Mutating a minibinder against a Deinococcus thioesterase

Our target is a thioesterase from Deinococcus, with this sequence: MSETSAPPAAPDRTRMPDLNWSDAHRAQLQMRYSDIDTNHHVNNGRYGEYLENARIQLMHDVGLWGEGERAVLARMEMDYVQEIRWGQALVVESLIEKIGRSSWTVMARILADGMPCAFARTVIVRVNAEHRPEPIPDGVREALRPLMVRG

The minibinder we start from is: MIRRRIRYRAIDFFVKGMTDDEMEALAKELKADADGVIVVKFPDGYGVSVFFIDEVEEEDEDDQ

In silico complex, binder last:
Amino acid sequence: MSETSAPPAAPDRTRMPDLNWSDAHRAQLQMRYSDIDTNHHVNNGRYGEYLENARIQLMHDVGLWGEGERAVLARMEMDYVQEIRWGQALVVESLIEKIGRSSWTVMARILADGMPCAFARTVIVRVNAEHRPEPIPDGVREALRPLMVRG
Amino acid sequence: MIRRRIRYRAIDFFVKGMTDDEMEALAKELKADADGVIVVKFPDGYGVSVFFIDEVEEEDEDDQ
């Protein structure tokens, strides 16, 4: 645990969400040495790439990739919690906060050797070839449902 | 802890019928005009994300 000179923040402003991740989608990721800075920590720019990789795996696993289907990332917010070190096993866990008509919201965290290192909230919209929103297919909606946050 | 609010635009799509070499060439081409390209290989094709970072904001409420 690192400490700095600033006073402790209230947990609701600077902490990861207190979610039940037991049913989360899990994406295993490979760390490359080129990801690492001179202090043996993963460069901050790579966290977003890990989240994008995991999102691609999730969308593949739920069958979003039908004919001509595309998704647009509308918004992402990310919190850095802890540095990732070379050699740690990387896993991204993802849950679904909300399933709308054409959109869904993913809550994800990056784990390094099981320790939470980052959190992200991402809104994704299914679109057609003209980039207009289209309803989520029933099969995809049903595949997303077991990943919904509980509580 | 450092918080970043990142405004992303991304287009995610799936490509079938490409060899690894063809996908690598396409990824290089896409990366020339984007902030990043992520490619994930599956047995039935490739998932691709082309993204653009529009805005980055760092947390300044608490410590660093």
């Amino acid at each position: 645990m690192s400490e700095t000179s600033a006073p402790p923040a209230a947990p609701d402003r600077t902490r990861m969400p207190d979610l039940n991740w037991s049913d989360a989608h899990r994406a295993q990721l490979q760390m490359r040495y080129s990801d690492i800075d001179t202090n043996h920590h993963v460069n901050n720019g790579r966290y977003g790439e890990y989240l994008e990789n995991a999102r691609i795996q999730l969308m593949h696993d739920v069958g979003l990739w039908g004919e001509g289907e595309r998704a647009v990332l509308a918004r992402m917010e990310m919190d850095y919690v802890q540095e990732i070190r070379w050699g740690q096993a990387l896993v991204v866990e993802s849950l679904i906060e909300k399933i709308g008509r054409s959109s869904w919201t993913v809550m994800a965290r990056i784990l390094a050797d099981g320790m939470p290192c980052a959190f992200a909230r991402t809104v994704i919209v299914r679109v057609n070839a003209e980039h207009r929103p289209e309803p989520i297919p029933d099969g995809v909606r049903e595949a997303l449902r077991p990943l919904m946050v509980r509580g | 802890m450092i918080r970043r609010r990142i405004r992303y635009r991304a287009i995610d799509f799936f490509v079938k019928g490409m060899t690894d070499d063809e996908m690598e060439a396409l990824a290089k081409e896409l990366k020339a005009d984007a902030d990043g390209v992520i490619v994930v290989k599956f047995p039935d094709g490739y998932g691709v994300s082309v993204f653009f970072i529009d805005e980055v904001e760092e947390e300044d409420e608490d410590d660093q």

Every structure and binding outcome here is a computer prediction, not a measurement.

We begin with Val48→Tyr, in the binder's third strand, where the valine only grazes the target's Ile56. For binding, the prediction is strongly unfavorable, and we keep the starting design. The variant cannot be placed on the target with confidence. Since the valine contributes so little contact, it may serve mainly to support the binder's own fold, in a space too small for an aromatic ring.

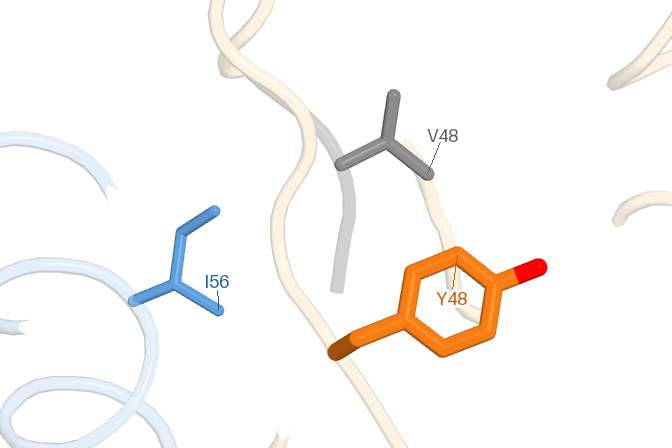
Val48→Tyr laid onto the earlier design's pose, with the old side chain gray, the new one orange and the target's Ile56 blue. Only one of the repeated predictions is pictured each time, with dashes for its possible hydrogen bonds; some don't hold up in repeat predictions, and the text doesn't count them.

Next door is Ser49→Ala. This serine hydrogen-bonds to Glu52 and rests against Ile56, both in a target helix. The predicted outcome for engagement of the target is essentially no change, so the serine stays. Alanine gives up the hydrogen bond but packs against the target's Glu52, which may be a roughly even trade in this setting.

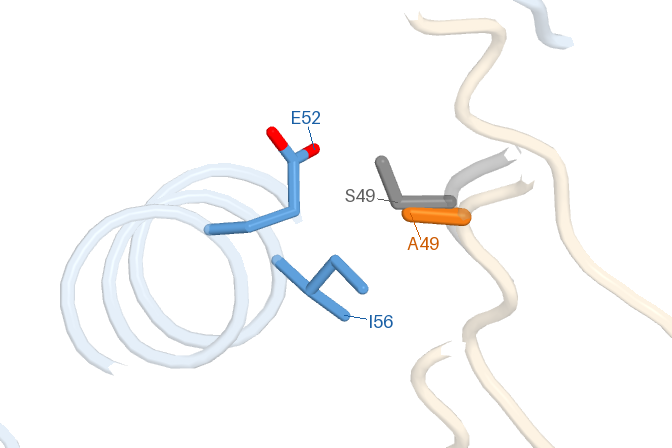
Ser49→Ala, with the target's Glu52 and Ile56.

Now take Asp12→Gln, in the first strand. The aspartate forms a salt bridge with the target's Arg55, contacts its Met59 and Trp65, and pairs with the backbone of its Ala71. It also lies near the target's negatively charged Glu52. When this mutation is introduced, predicted binding improves, and the variant becomes our working design.

Gln12 still touches the target's Trp65 and now hydrogen-bonds to its Glu52, as does the binder's Tyr8. The likely reason for the gain is that a neutral amide removes the repulsion between two carboxylates and can donate a hydrogen bond instead, which apparently outweighs the lost salt bridge.

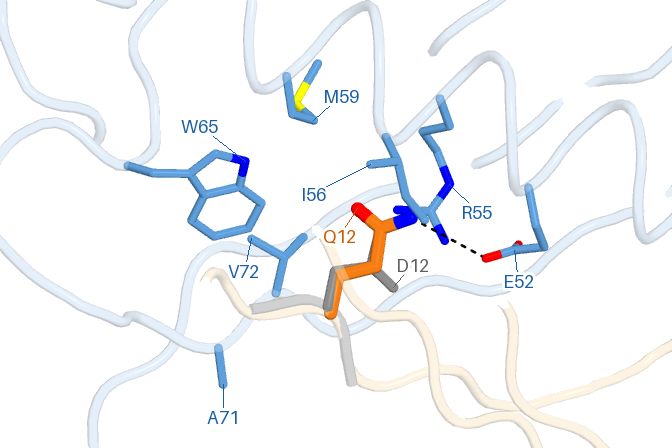
Asp12→Gln among target residues including Glu52, Arg55, Met59 and Trp65.

With Val48→Thr, we return to the valine that brushes the target's Ile56. The computed verdict on binding is strongly unfavorable, and again no reliable pose emerges. Threonine is about the size of valine, so bulk cannot explain both results here. Perhaps this position faces the binder's core and needs a side chain that is both compact and nonpolar.

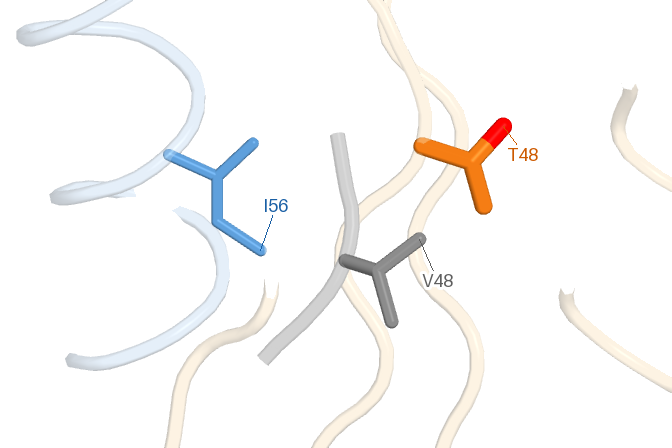
Val48→Thr laid onto the earlier design's pose, near the target's Ile56.

Phe14→Tyr adds a hydroxyl to a first-strand ring that lies against the target's His60 and Trp65. The outcome for modelled binding is a large loss. Tyrosine keeps both contacts, but the binder's Arg5 loses its salt bridge to the target's Glu77, and the binder's Tyr8 stops packing against the target's Glu52. The hydroxyl may be hard to accommodate without disturbing the strand, though the local contacts show no clear cause.

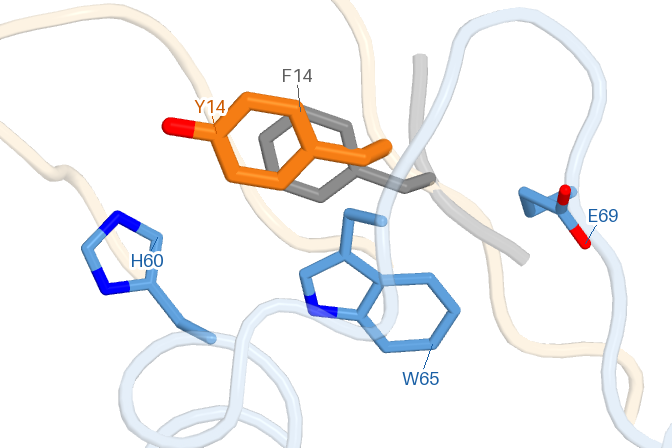
Phe14→Tyr, with the target's His60, Trp65 and Glu69.

In the binder's opening loop we have Ile2→Leu, where the isoleucine lightly touches the target's Tyr80. When leucine enters the working design, predicted binding weakens. Leucine skims the target's Asp79 and Tyr80, and the binder's Met1 and Ile6 gain contacts with the target's Arg15 and Met78, respectively. However, the salt bridge from the binder's Arg5 to the target's Glu77 disappears, and the added packing may not repay that.

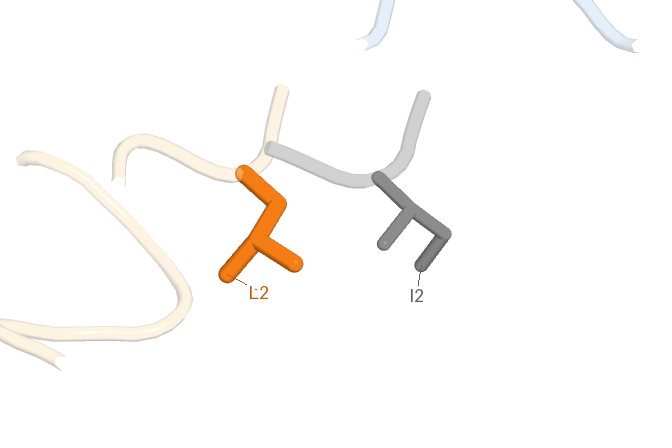
Ile2→Leu, with no target residue near enough to draw.

Tyr8→Leu/Gly47→Glu changes two strands at once. Tyr8, in the first, hydrogen-bonds to the target's Glu52 and packs against both that residue and its Met76. Gly47, in the third, has only a glancing contact with the target's Ile56. Against this target, the pair is predicted to be highly unfavorable. No dependable bound arrangement is found. Losing the tyrosine's ring and hydroxyl could be responsible, as could putting a charged side chain where there was none, and we cannot separate the two.

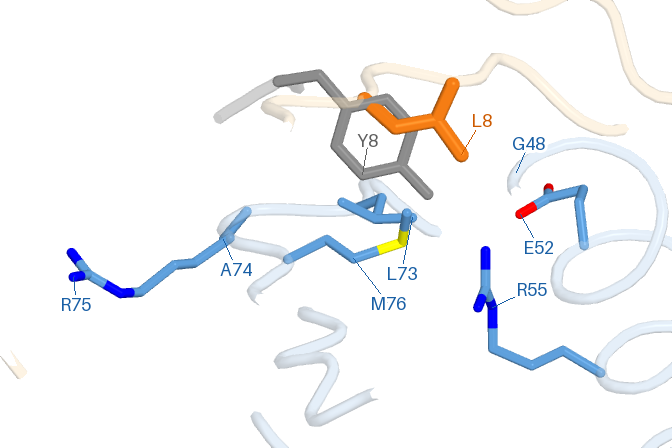
Tyr8→Leu, with target residues including Gly48, Glu52, Leu73 and Met76.

Consider Arg9→Pro, at a first-strand arginine that just reaches the target's Leu73. The predicted result for target engagement is a large loss. Proline keeps that faint contact, while the binder's neighboring Tyr8 gains packing against the target's Gly48 and loses its hydrogen bond to the target's Glu52. Proline restricts the backbone and has no amide hydrogen, so it probably distorts the middle of this strand.

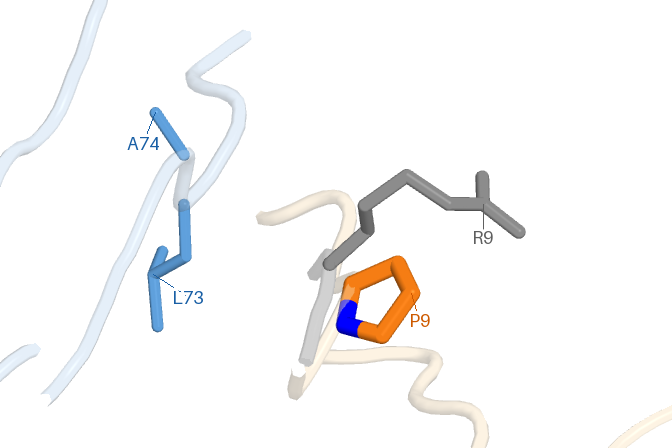
Arg9→Pro beside the target's Leu73 and Ala74.

Further along the strand comes Val15→His, where the valine has no lasting contact with the target. With histidine in the working design, binding is expected to be much weaker. His15 grazes the target's Glu67, the binder's Lys16 gains a backbone hydrogen bond to that residue, and the binder's Asp44 meets the target's Trp65. Meanwhile, the binder's Ile38 comes away from the target's Ile56. One reading is that new contacts with a target loop are a poor exchange for hydrophobic packing on the helix.

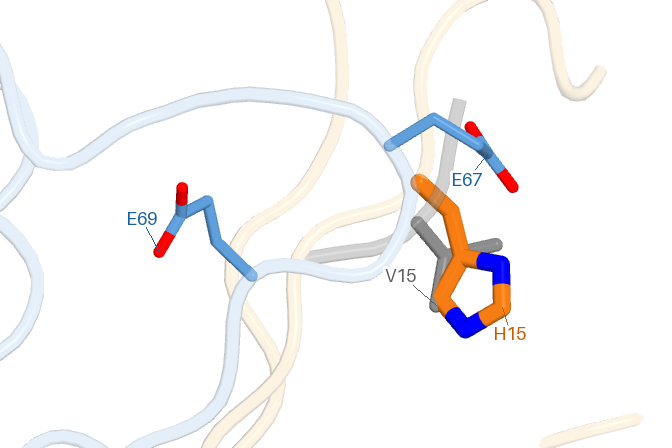
Val15→His, with the target's Glu67 and Glu69.

Phe14→Trp/Phe42→Lys replaces two aromatic residues. Phe14 lies against the target's His60 and Trp65, and Phe42, in the second strand, covers the target's Ile56, Gln57 and His60. For this pair, the binding prediction is strongly unfavorable, and the placement on the target is uncertain. Tryptophan may be too large, or lysine a poor cover for a partly nonpolar surface, but neither mutation is tested alone.

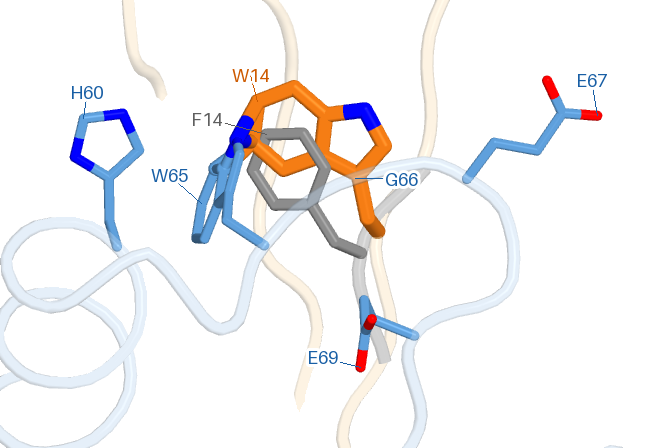
Phe14→Trp, with target residues including His60, Trp65 and Glu67.

We now revisit Ser49→Ala, this time with Gln12 in the binder. The serine again starts out hydrogen-bonded to the target's Glu52. The outcome for predicted binding is a loss. Alanine packs against the target's Glu52 and Ile56, but its side chain cannot hydrogen-bond. A mutation that was neutral earlier now has a cost, possibly because the binder's Ser49, Gln12 and Tyr8 work together around that glutamate.

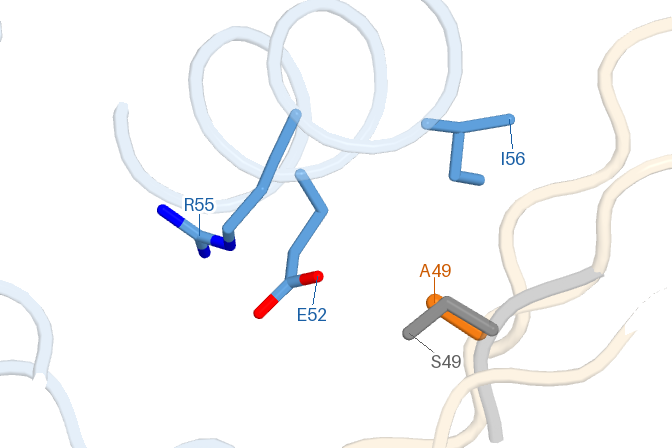
Ser49→Ala, with the target's Glu52, Arg55 and Ile56.

In Tyr8→Trp/Phe42→Leu, we replace the tyrosine that meets the target's Glu52 and Met76, and the phenylalanine that spans its Ile56, Gln57 and His60. When both mutations go into the working design, modelled binding weakens.

Trp8 keeps a hydrogen bond to the target's Glu52 and spreads across its Gly48, Glu49, Leu73 and Met76. Leu42, though, reaches only the target's His60, while the binder's Phe14 loses that histidine and its Ile38 loses the target's Ile56. The thinner packing along the helix may outweigh what tryptophan adds, although we cannot assign the loss to either mutation.

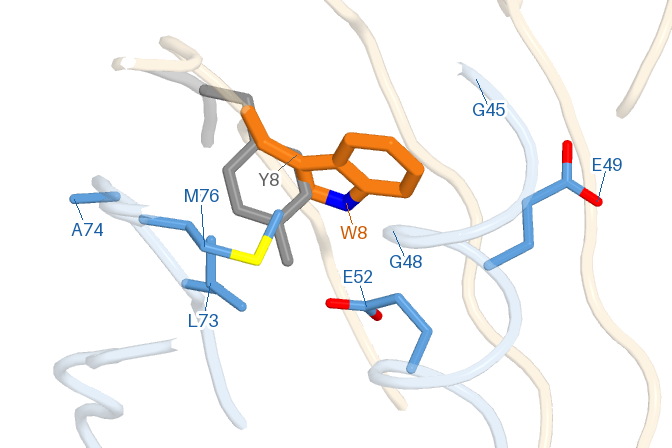
Tyr8→Trp among target residues including Gly48, Glu49, Glu52, Leu73 and Met76.

Back in the opening loop is Arg3→Pro. This arginine forms a salt bridge with the target's Asp79 in the starting design, but has no consistent partner in the working design. The prediction for binding is favorable, and we carry Pro3 forward alongside Gln12.

The binder shifts on the target. Pro3 settles against the target's Asn44 and Tyr80, the binder's Ile2 packs against the target's Tyr80 and Glu83, and the backbone of the binder's Arg4 hydrogen-bonds to that of the same tyrosine. Here in a loop, proline's rigidity plausibly holds a useful shape while its ring supplies a surface for packing.

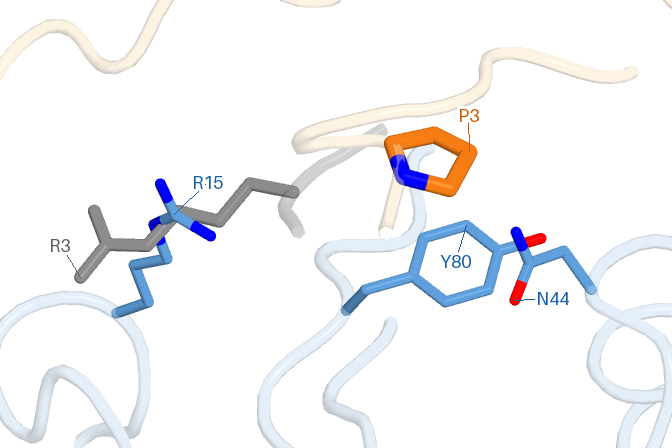
Arg3→Pro, with the target's Arg15, Asn44 and Tyr80.

Phe13→Gln alters a first-strand residue that rests on the target's Ala71. The computed outcome for engagement is a large loss. Glutamine still touches that alanine, yet far away the binder's Ile2 loses the target's Tyr80 and Glu83, and its Pro3 loses the target's Asn44. The local contacts do not explain this, though the ring may help keep the binder in shape.

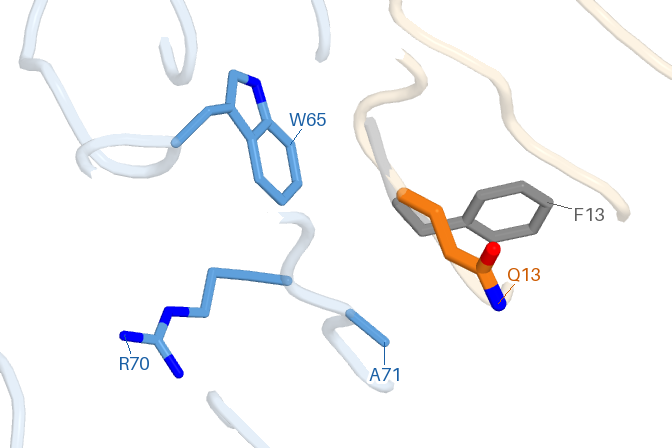
Phe13→Gln, with the target's Trp65, Arg70 and Ala71.

On the second strand, take Ile38→Thr. The isoleucine sits against the target's helix at Glu49, Glu52, Asn53 and Ile56. When threonine is introduced, predicted binding falls sharply. Of those target residues, it keeps only Glu52 and Asn53. The binder's Ile2, Pro3 and Ile11 also lose their respective contacts with the target's Glu83, Tyr80 and Leu73. A hydroxyl probably suits this spot poorly, since even polar target residues can present nonpolar carbon atoms for packing.

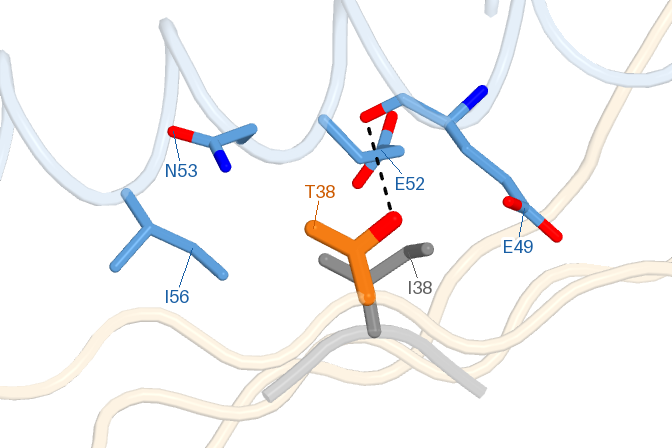
Ile38→Thr against the target's Glu49, Glu52, Asn53 and Ile56.

Asp62→Glu lies in the binder's acidic tail, where the aspartate makes no regular contact with the target. The prediction is essentially no effect on binding, and the working design stands. Glutamate finds no steady partner either, as we might expect when the same charge is kept away from the interface.

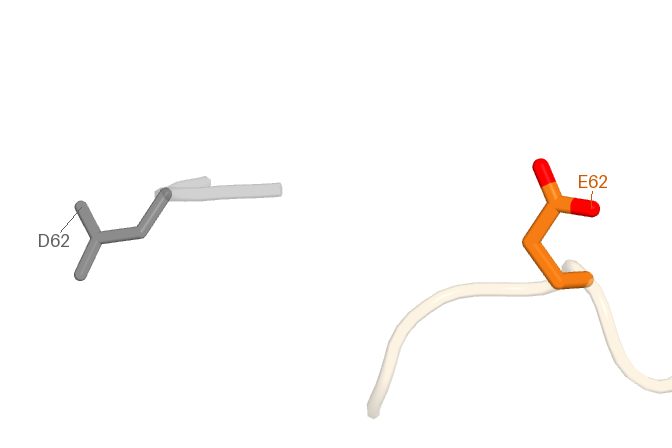
Asp62→Glu, with the old binder laid onto the new pose and no target residue near enough to draw.

Ile6→Val/Ile38→Val trims a carbon from each of two side chains. Ile6, in the first strand, pairs with the backbone of the target's Met78 and packs against its Met78 and Tyr80. Ile38 touches the target's Glu49, Glu52, Asn53 and Ile56. The predicted outcome for engagement of the target is an improvement, and both mutations join the working design.

Val6 keeps the backbone bond and the contact with the target's Tyr80, though it no longer packs against its Met78. Val38 keeps all its helix partners, which suggests that threonine's trouble there was polarity more than size. The smaller side chains may sit more comfortably, but the contacts do not explain the gain, and neither mutation can take the credit alone.

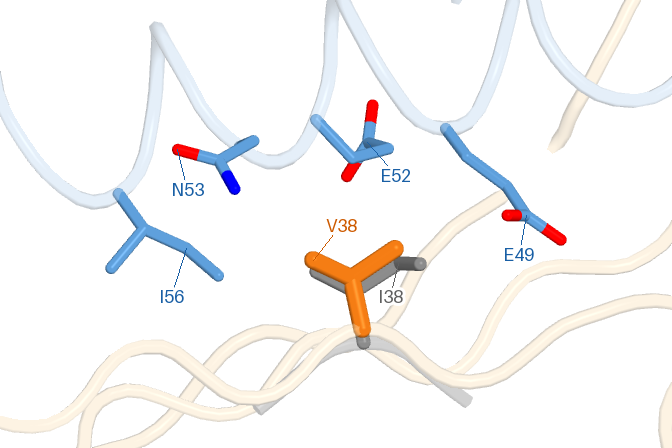
Ile38→Val against the target's Glu49, Glu52, Asn53 and Ile56.

The best design overall thus carries Arg3→Pro/Ile6→Val/Asp12→Gln/Ile38→Val. Its interface is modelled with confidence, and it is predicted to bind far better than the starting design.

Its sequence is: MIPRRVRYRAIQFFVKGMTDDEMEALAKELKADADGVVVVKFPDGYGVSVFFIDEVEEEDEDDQ

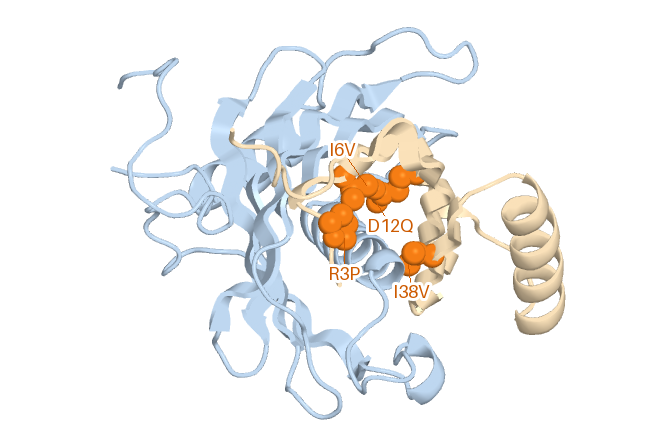
The whole final complex, with the target pale blue, the binder pale orange and the side chains that differ from the start as orange spheres.

So what does this target want? The predictions favor a binder strand that pairs, backbone to backbone, with the target's stretch from Val72 to Tyr80, using binder positions 4, 6, 8, 10 and 12. They favor the binder's Ile2, Pro3 and a compact nonpolar residue at position 6 around the target's Tyr80, with arginines at 5 and 7 facing its Glu77. Tyrosine suits binder position 8, against the target's Gly48, Met76 and Met78. Near the target's Glu52, neutral hydrogen-bonding side chains are preferred, namely the binder's Ser49 and Gln12, the latter bonding to the target's Arg55 in the final pose.

Along the target's helix and out to its Trp65, the predictions favor nonpolar cover, supplied by valines at binder positions 38 and 40 and phenylalanines at 14 and 42. They also favor keeping the binder's Phe13, Val15 and Val48, however little these touch the target. What they advise against in the binder is a negative charge at 12, a proline in mid-strand at 9, a hydroxyl at 14 or 38, and new contacts bought at the expense of packing on the target's Ile56.